Scientist: The target is the biotin carboxyl carrier protein of Clostridium acetyl-CoA carboxylase, possibly just one domain of it: MLKLEDIKEIIKMVDESSLKSFKLEQDGAKIVISKEENNVYRKKINTDLKEENEESVASKTDEANLKDTDNENYEIKSPMVGNFYLSGKPQEEPFVKVGQKVNENTVVCVIETMKIYNEIEAGVQGEILELLASDGEFVEYGQPLFKVKKN

The starting design is a 73-residue minibinder: SNIRMRMRRGRLILRSDEGVVVEFESDLSDVDLLKEAIKFIERLLKKVKNLSEMTREILREMLEVLKIVLANQ

Predicted complex (target, then binder):
């Protein structure tokens, strides 16, 4: 069990590093240490007395000129060489199935190289249209794995 | 133990079946993040004295995984 001195040491390590944050989870306990988020909060632009203008998103998300692509596919490609698996362990359900919606952080497969199990995230938001690789198949760098209808 | 790894956009997560999780966030390139993570775990093993022996062994396995990944960059 980590004691206060251990936590102080980890804080010092994070502070001396180039990391923004570090997390360790063990034995059901979590420690998360982050350097300060930017944005010294003191930003106050409002003396506030308005009635509701709430969704004041400071940013206008206007995506420049995105052509309205019909639903043409985006392909999730392998970032490495290895053996492709649709599930984390044998006999488990696949991470995703055709028709399933995904977001950028959804794990879609594992590529195993030298006993290292690299979980591959979708990297996009959309819907899985097709599986382009088979479970257990050896895949190469850049080989298409999934076809996705991007949102 | 099986070590599972994710790395994308300056974030690196390592997990083991025993429930040890290590996660780093940064603005570093993948290569620099791997180097920083290796250095950090080495210091953790050296300086943090109340890690359980199971956690230490898993951290050593994670360290080996990171070194292999770095060597193949």
């Amino acid at each position: 069990m980590l004691k206060l001195e251990d936590i102080k040491e980890i804080i010092k390590m994070v502070d001396e590093s180039s990391l923004k944050s570090f997390k360790l989870e063990q034995d059901g306990a979590k420690i998360v240490i982050s350097k300060e988020e930017n944005n010294v909060y003191r930003k106050k632009i409002n003396t506030d007395l308005k009635e509701e203008n709430e969704e004041s998103v400071a940013s206008k998300t206007d995506e420049a000129n995105l052509k309205d692509t019909d639903n043409e596919n985006y392909e999730i490609k392998s970032p490495m060489v290895g053996n492709f698996y649709l599930s984390g362990k044998p006999q488990e359900e696949p991470f995703v199935k055709v028709g399933q919606k995904v977001n950028e952080n959804t794990v879609v497969c594992v590529i195993e190289t030298m006993k290292i199990y690299n979980e591959i995230e979708a990297g996009v938001q959309g819907e899985i249209l097709e599986l382009l690789a088979s479970d257990g198949e050896f895949v190469e760098y850049g080989q298409p794995l999934f076809k996705v209808k991007k949102n | 133990s099986n070590i599972r790894m994710r790395m994308r956009r300056g974030r690196l997560i390592l997990r083991s079946d025993e429930g040890v999780v290590v996660e780093f966030e940064s603005d570093l390139s993948d290569v620099d993040l791997l180097k920083e993570a290796i250095k950090f775990i080495e210091r953790l093993l050296k300086k943090v004295k109340n890690l359980s022996e199971m956690t230490r062994e898993i951290l050593r396995e994670m360290l080996e995984v990171l070194k292999i990944v770095l060597a193949n960059q």

Where do they meet?

Colleague: The binder's third strand pairs with the target's backbone from Lys20 to Glu25, while its first helix covers the target's hydrophobic Ile10, Met13, Val14, Leu19 and Phe22. The binder's first strand pairs with target Tyr117 and Glu119, and its second helix rests on target Ile116. All structures and outcomes here are computer predictions, not measurements.

Scientist: The first trial is E23K. Binder Glu23 shares backbone hydrogen bonds with target Lys23 and packs against it. I'd guess the edit impairs predicted recognition. True?

Colleague: Not true; predicted recognition stays steady, and the starting design remains the incumbent. Lysine keeps both kinds of contact, so backbone pairing probably matters more here than charge.

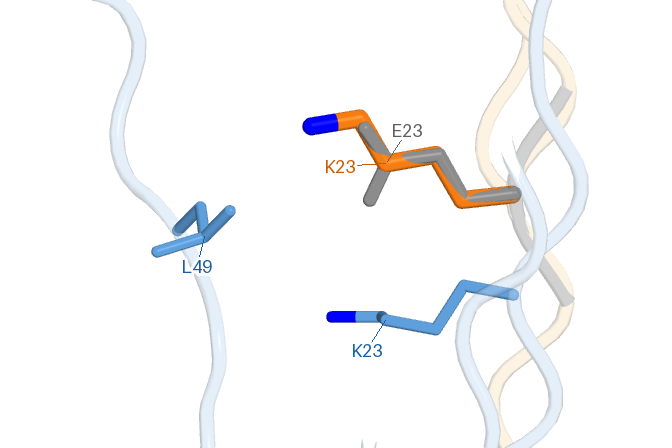
E23K near target Lys23 and Leu49, with the old side chain gray, the new one orange and target residues blue. These views use one predicted model apiece and draw its polar contacts as dashes; the description keeps to bonds found in a majority of the models.

Scientist: Next come M7Q, L44M and L51F together. Met7 has no steady contact, Leu44 packs on target Ile10 and Met13, and Leu51 grazes target Leu2, Leu24 and Gln26. How well does this version bind?

Colleague: Better than before, by prediction, and it becomes the incumbent. Met44 lies against target Met13 and Phe22, Phe51 packs on the residues leucine only grazed, and Gln7 stays out of contact. Fuller hydrophobic packing is a plausible reason, though no single edit can take the credit.

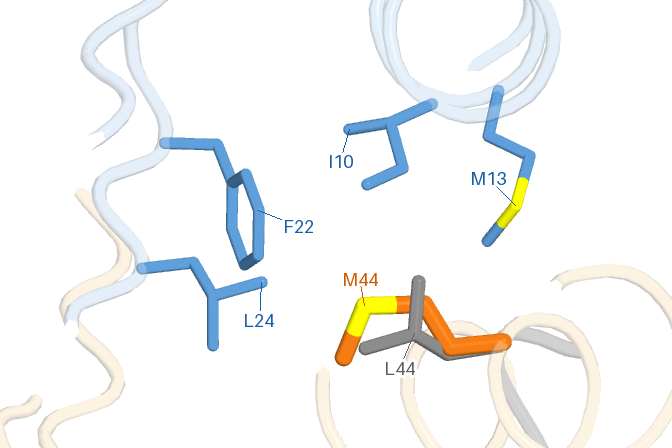
L44M with target Ile10, Met13, Phe22 and Leu24.

Scientist: Take V21I, E23K and S52L. Val21 and Glu23 pair with target Glu25 and Lys23, and Ser52 hydrogen-bonds to target Asp27. Is binding impaired?

Colleague: Yes, it's predicted to be. The strand pairing survives, but Leu52 merely leans on target Asp27. Replacing a hydroxyl with a hydrocarbon beside a carboxylate may cost something, though V21I could also contribute.

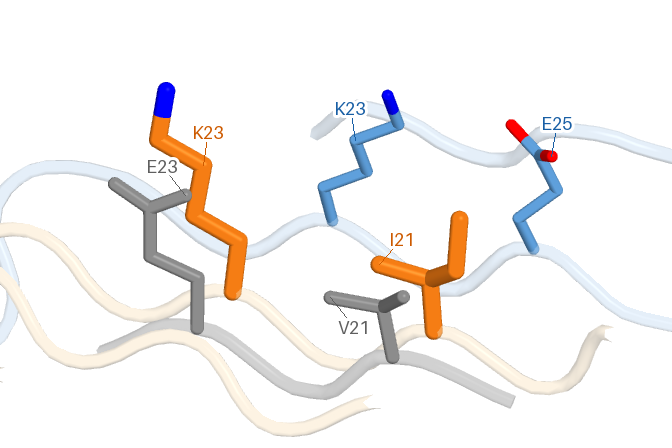
V21I and E23K with target Lys23 and Glu25.

Scientist: Consider M5E, E23A and F40K. Met5 pairs with target Tyr117 and Glu119, Glu23 with target Lys23, and Phe40 packs on target Met13, Val14, Leu19 and Phe22. Can I order this without worrying about losing binding?

Colleague: No, predicted binding drops sharply, and the model can't place the binder reliably. That leaves no contacts to read. I suspect the lysine's charge in a hydrophobic patch, but the edits aren't separated.

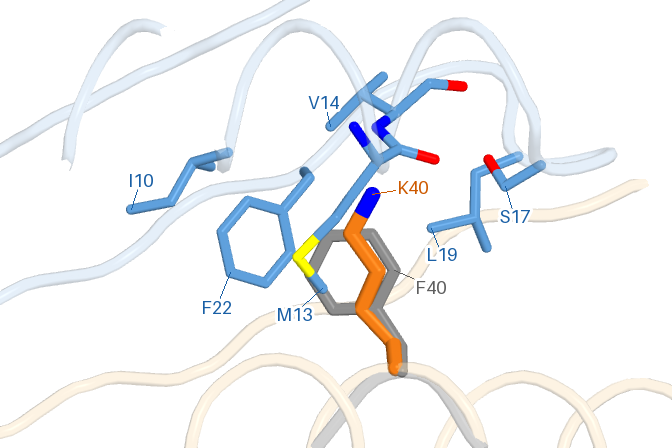
F40K, laid onto the earlier design's pose, with target Ile10, Met13, Val14, Ser17, Leu19 and Phe22.

Scientist: Now M5V, F24L and T55F. Met5 makes that backbone pairing, Phe24 packs on target Leu19 and Phe22, and Thr55 hydrogen-bonds to target Gln26. Where does this land relative to the incumbent?

Colleague: On par in the predictions, so the incumbent stays. Val5 keeps the pairing and Leu24 the packing, as might be expected of hydrophobic replacements. Phe55 gives up the hydrogen bond but lies against target Leu24 and Gln26, perhaps an even trade.

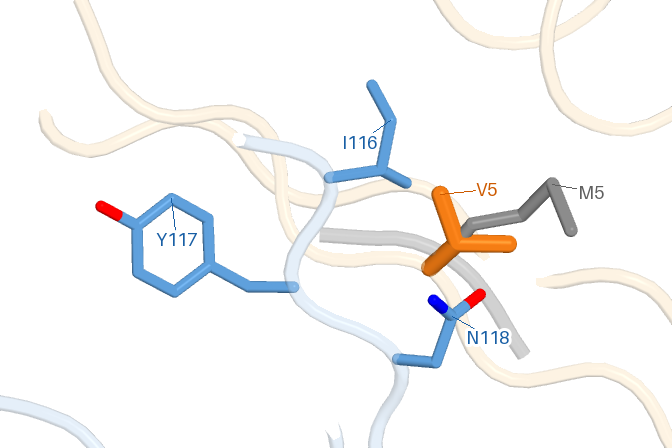
M5V with target Ile116, Tyr117 and Asn118.

Scientist: Binder Arg15 forms a salt bridge with target Glu119. I'd say R15K impairs recognition. True?

Colleague: Not true; predicted recognition improves, and this is the new incumbent. Lys15 hardly reaches target Glu119, so that bridge appears dispensable. The contacts don't explain the gain.

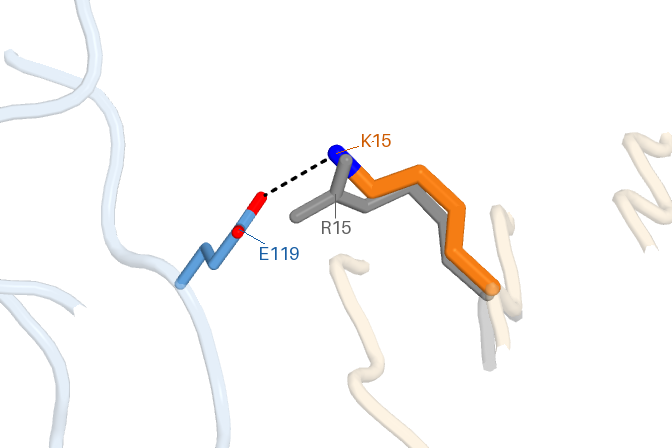
R15K with target Glu119.

Scientist: Binder Asn50 has a backbone hydrogen bond with target Met1, packs on target Lys3 and Asp6, and hydrogen-bonds to that aspartate. After N50G, how well does the design bind?

Colleague: About as well as before, by prediction, so the edit isn't kept. Gly50 bonds to target Met1 and Asp6 through its backbone, which seems to be enough for this loop position.

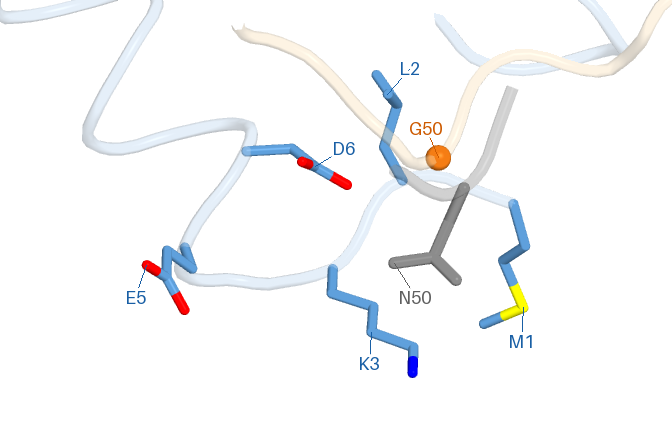
N50G with target Met1, Leu2, Lys3, Glu5 and Asp6.

Scientist: Suppose N50G comes with S26A and K46R. Asn50 has those same contacts, Ser26 sits against target Leu19, and Lys46 has no steady partner. Is binding impaired?

Colleague: Yes, severely in the prediction. Ala26 loses touch with target Leu19, Arg46 finds no partner, and Gly50 keeps its backbone bonds, adding one to target Gln26. Since N50G alone is neutral, suspicion falls on the other edits or the combination.

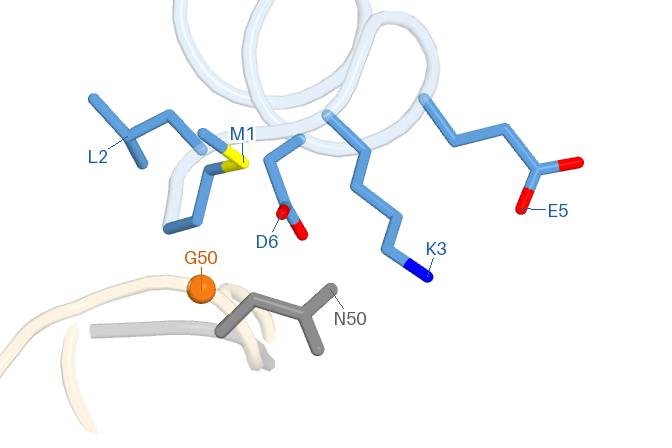
N50G with target Met1, Leu2, Lys3, Glu5 and Asp6.

Scientist: Val69, in the binder's second helix, packs on target Ile116. Can I order V69A and expect to keep binding?

Colleague: No, predicted binding falls steeply. Alanine scarcely reaches the isoleucine. Valine's branched side chain probably supplies hydrophobic packing that a lone methyl can't.

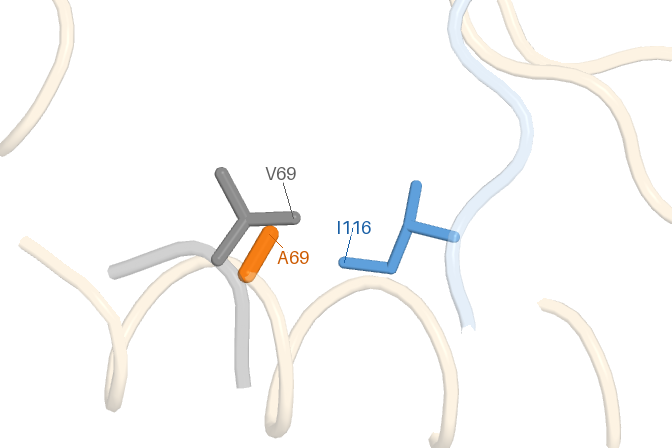
V69A with target Ile116.

Scientist: Binder Gln7 has no steady contact with the target. Where does Q7H land against the incumbent?

Colleague: Below it in predicted binding. His7 makes no steady contact either, so the interface offers no explanation. An effect on the binder's own first strand is possible.

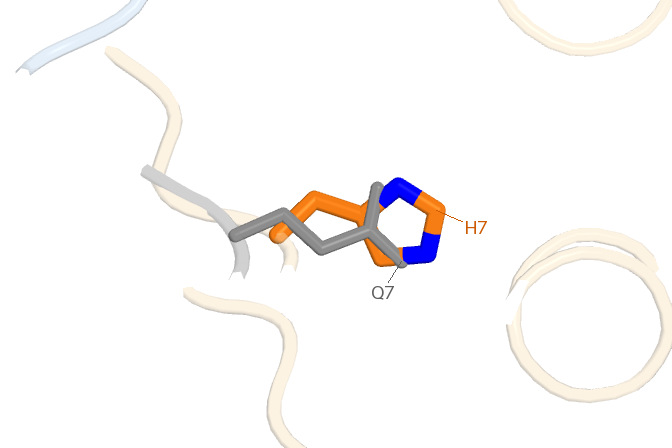
Q7H, with no target residue close enough to draw.

Scientist: Now S26A alone, at the serine lying against target Leu19. My claim is that it impairs recognition. True?

Colleague: True, predicted recognition suffers badly, enough to account for the earlier loss with K46R and N50G. Ala26 leaves target Leu19, while binder Val22 loses target Phe22 and binder Glu25 loses a hydrogen bond to target Ser21. Perhaps the serine's hydroxyl shapes the loop that sets the third strand in place.

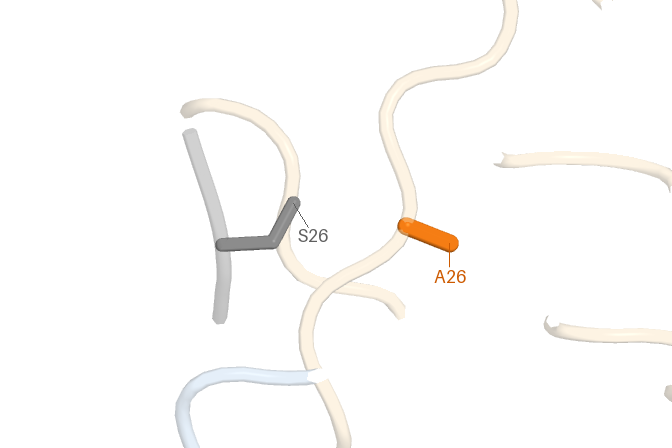
S26A, with the old binder laid onto the new pose and no target residue close enough to draw.

Scientist: Back to binder Glu23, paired with and packed on target Lys23. How well does the design bind after E23D?

Colleague: Its predicted binding is about the same, and the incumbent stands. Asp23 keeps those contacts and adds a salt bridge to the lysine, while binder Arg4 loses target Gly88. With glutamate, lysine and aspartate all faring alike, charge here seems to count for little.

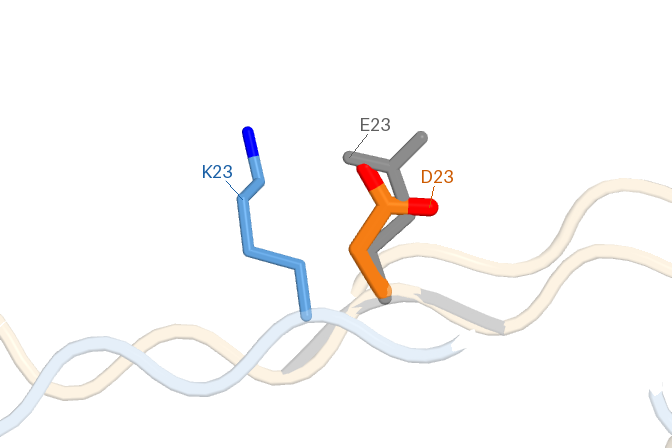
E23D beside target Lys23, with the old binder laid onto the new pose.

Scientist: Binder Phe24 packs on target Leu19 and Phe22. Is binding impaired by F24H?

Colleague: Yes, the prediction has it impaired. His24 touches the same residues, but a polar ring probably suits these oily neighbours poorly. Leucine was tolerated here alongside other edits, which suggests hydrophobicity matters more than having a ring.

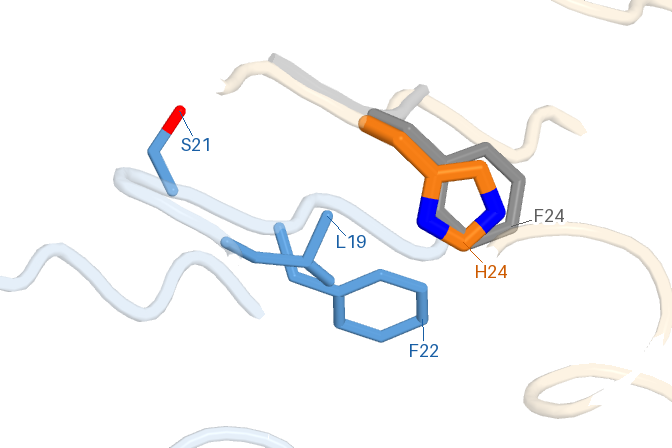
F24H with target Leu19, Ser21 and Phe22.

Scientist: What about S26A, N50G and V69A together? The old residues touch target Leu19, the target's N-terminal stretch and target Ile116, respectively. Can I order that without losing binding?

Colleague: No, a large drop is predicted. Neither alanine holds a steady contact, although Gly50 still bonds through its backbone. Binder Glu25 also loses its pairing with target Lys20 and Ser21. Each alanine edit is very costly alone, so either could account for this.

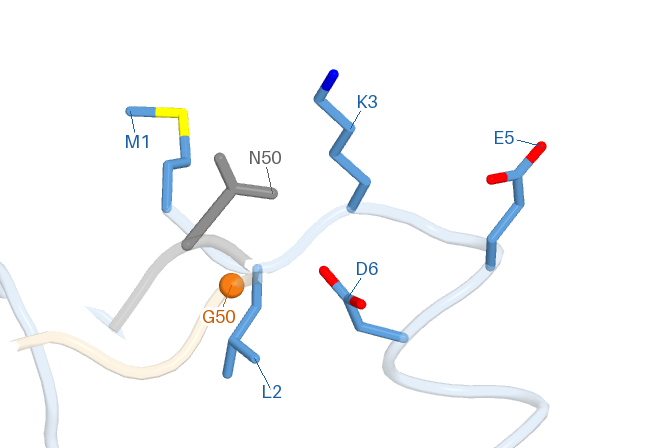
N50G with target Met1, Leu2, Lys3, Glu5 and Asp6.

Scientist: Take R6N, K49N and V65W. Arg6 packs on target Val107 and forms salt bridges with target Glu119 and Glu121. Lys49's backbone bonds to target Asp6, and Val65 packs on target Ile116. Where does this variant land?

Colleague: Level with the incumbent in the predictions, so it isn't adopted. Asn6 gives up the bridges but hydrogen-bonds to the backbone of target Glu119, and Asn49 keeps its bond. Trp65 spreads across target Met114, Lys115 and Ile116. The wider packing may offset the lost bridges, or they may matter little.

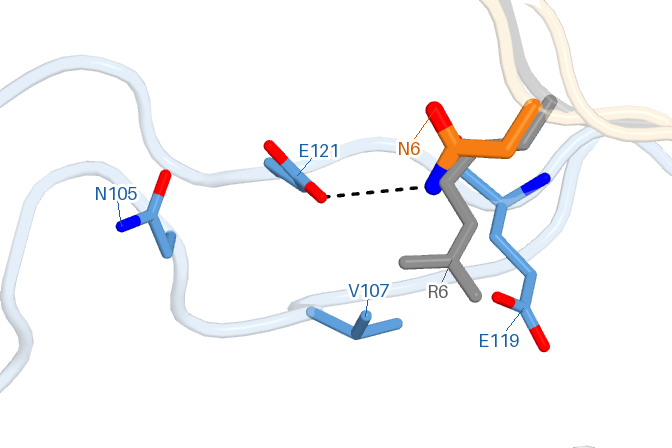
R6N with target Asn105, Val107, Glu119 and Glu121.

Scientist: Next are R4F, E36K and R43H. Arg4 hydrogen-bonds to the backbone of target Gly88. Glu36 does likewise with target Ser18 and packs on target Leu19. Arg43 packs on target Met13 and forms a salt bridge with target Glu16. I'd say these impair recognition. True?

Colleague: True, predicted recognition is greatly impaired. Phe4 packs on target Gly88, Tyr117 and Glu119, Lys36 only brushes target Ser18 and Leu19, and His43 keeps just target Met13. Each position loses its polar link, a likely cause, though their shares are unknown.

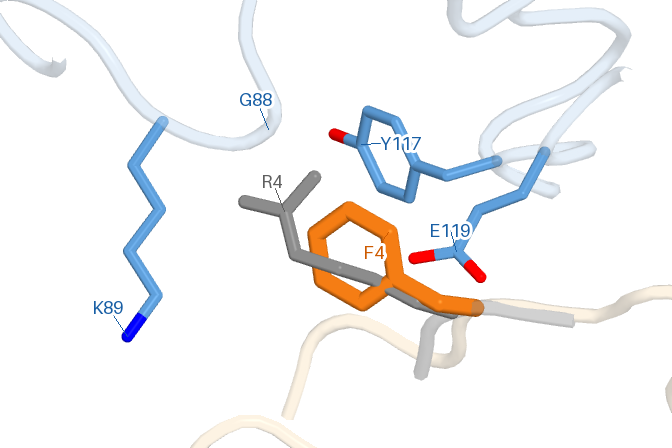
R4F with target Gly88, Lys89, Tyr117 and Glu119.

Scientist: Consider M5D, R8F and N72K. Met5 pairs with target Tyr117 and Glu119, Arg8 grazes target Glu121 and Gly123, and Asn72 grazes target Met114. How well does this bind?

Colleague: Less well in the prediction, and the binder shifts position. Asp5 loses the pairing, Phe8 settles on target Pro79 and Met80, and Lys72 on target Val81. Aspartate is a poor strand former and would sit near an acidic stretch of the target, which may explain the shift, but it isn't tested alone.

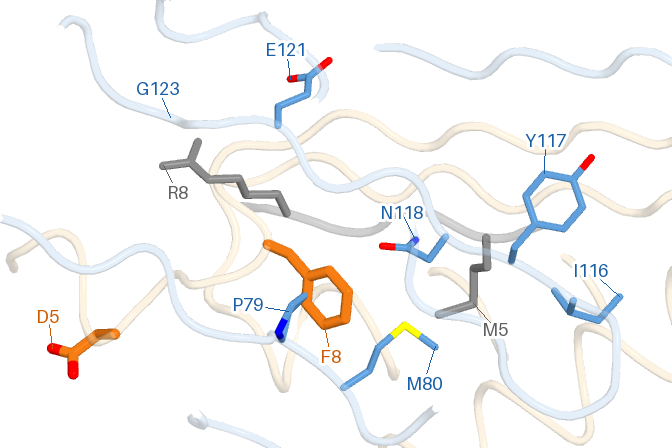
R8F and M5D with target Pro79, Met80, Ile116, Tyr117, Asn118, Glu121 and Gly123.

Scientist: Which design is best overall?

Colleague: The one carrying M7Q, L44M, L51F and R15K. Its predicted binding is far better than the starting design's, and its interface is modelled with confidence. Its sequence is: SNIRMRQRRGRLILKSDEGVVVEFESDLSDVDLLKEAIKFIERMLKKVKNFSEMTREILREMLEVLKIVLANQ

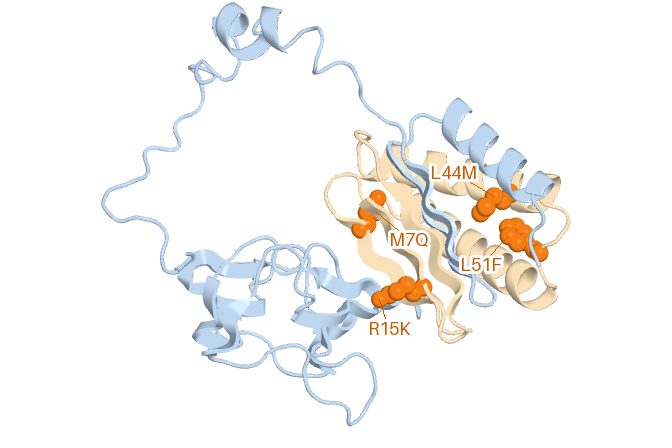
The final complex, with the target pale blue, the binder pale orange and side chains that differ from the start as orange spheres.

Scientist: So what does this target want from a binder?

Colleague: The predictions favor backbone pairing at binder positions 21, 23, 25 and 5, supported by hydrophobic packing. They favor a nonpolar residue at 24 against target Leu19 and Phe22, valine over alanine at 69 against target Ile116, and serine at 26. The best design also covers the target's hydrophobic face with Phe40, Met44 and Phe51, though none is tested singly. Lysine beats arginine at 15, while the side chains at 23 and 50 have latitude.

The predictions argue against alanine at 26 or 69 and histidine at 7 or 24. From combined edits, and so less certainly, they discourage a charge at 40, an acid at 5, and giving up the polar links at 4, 36 and 43 together.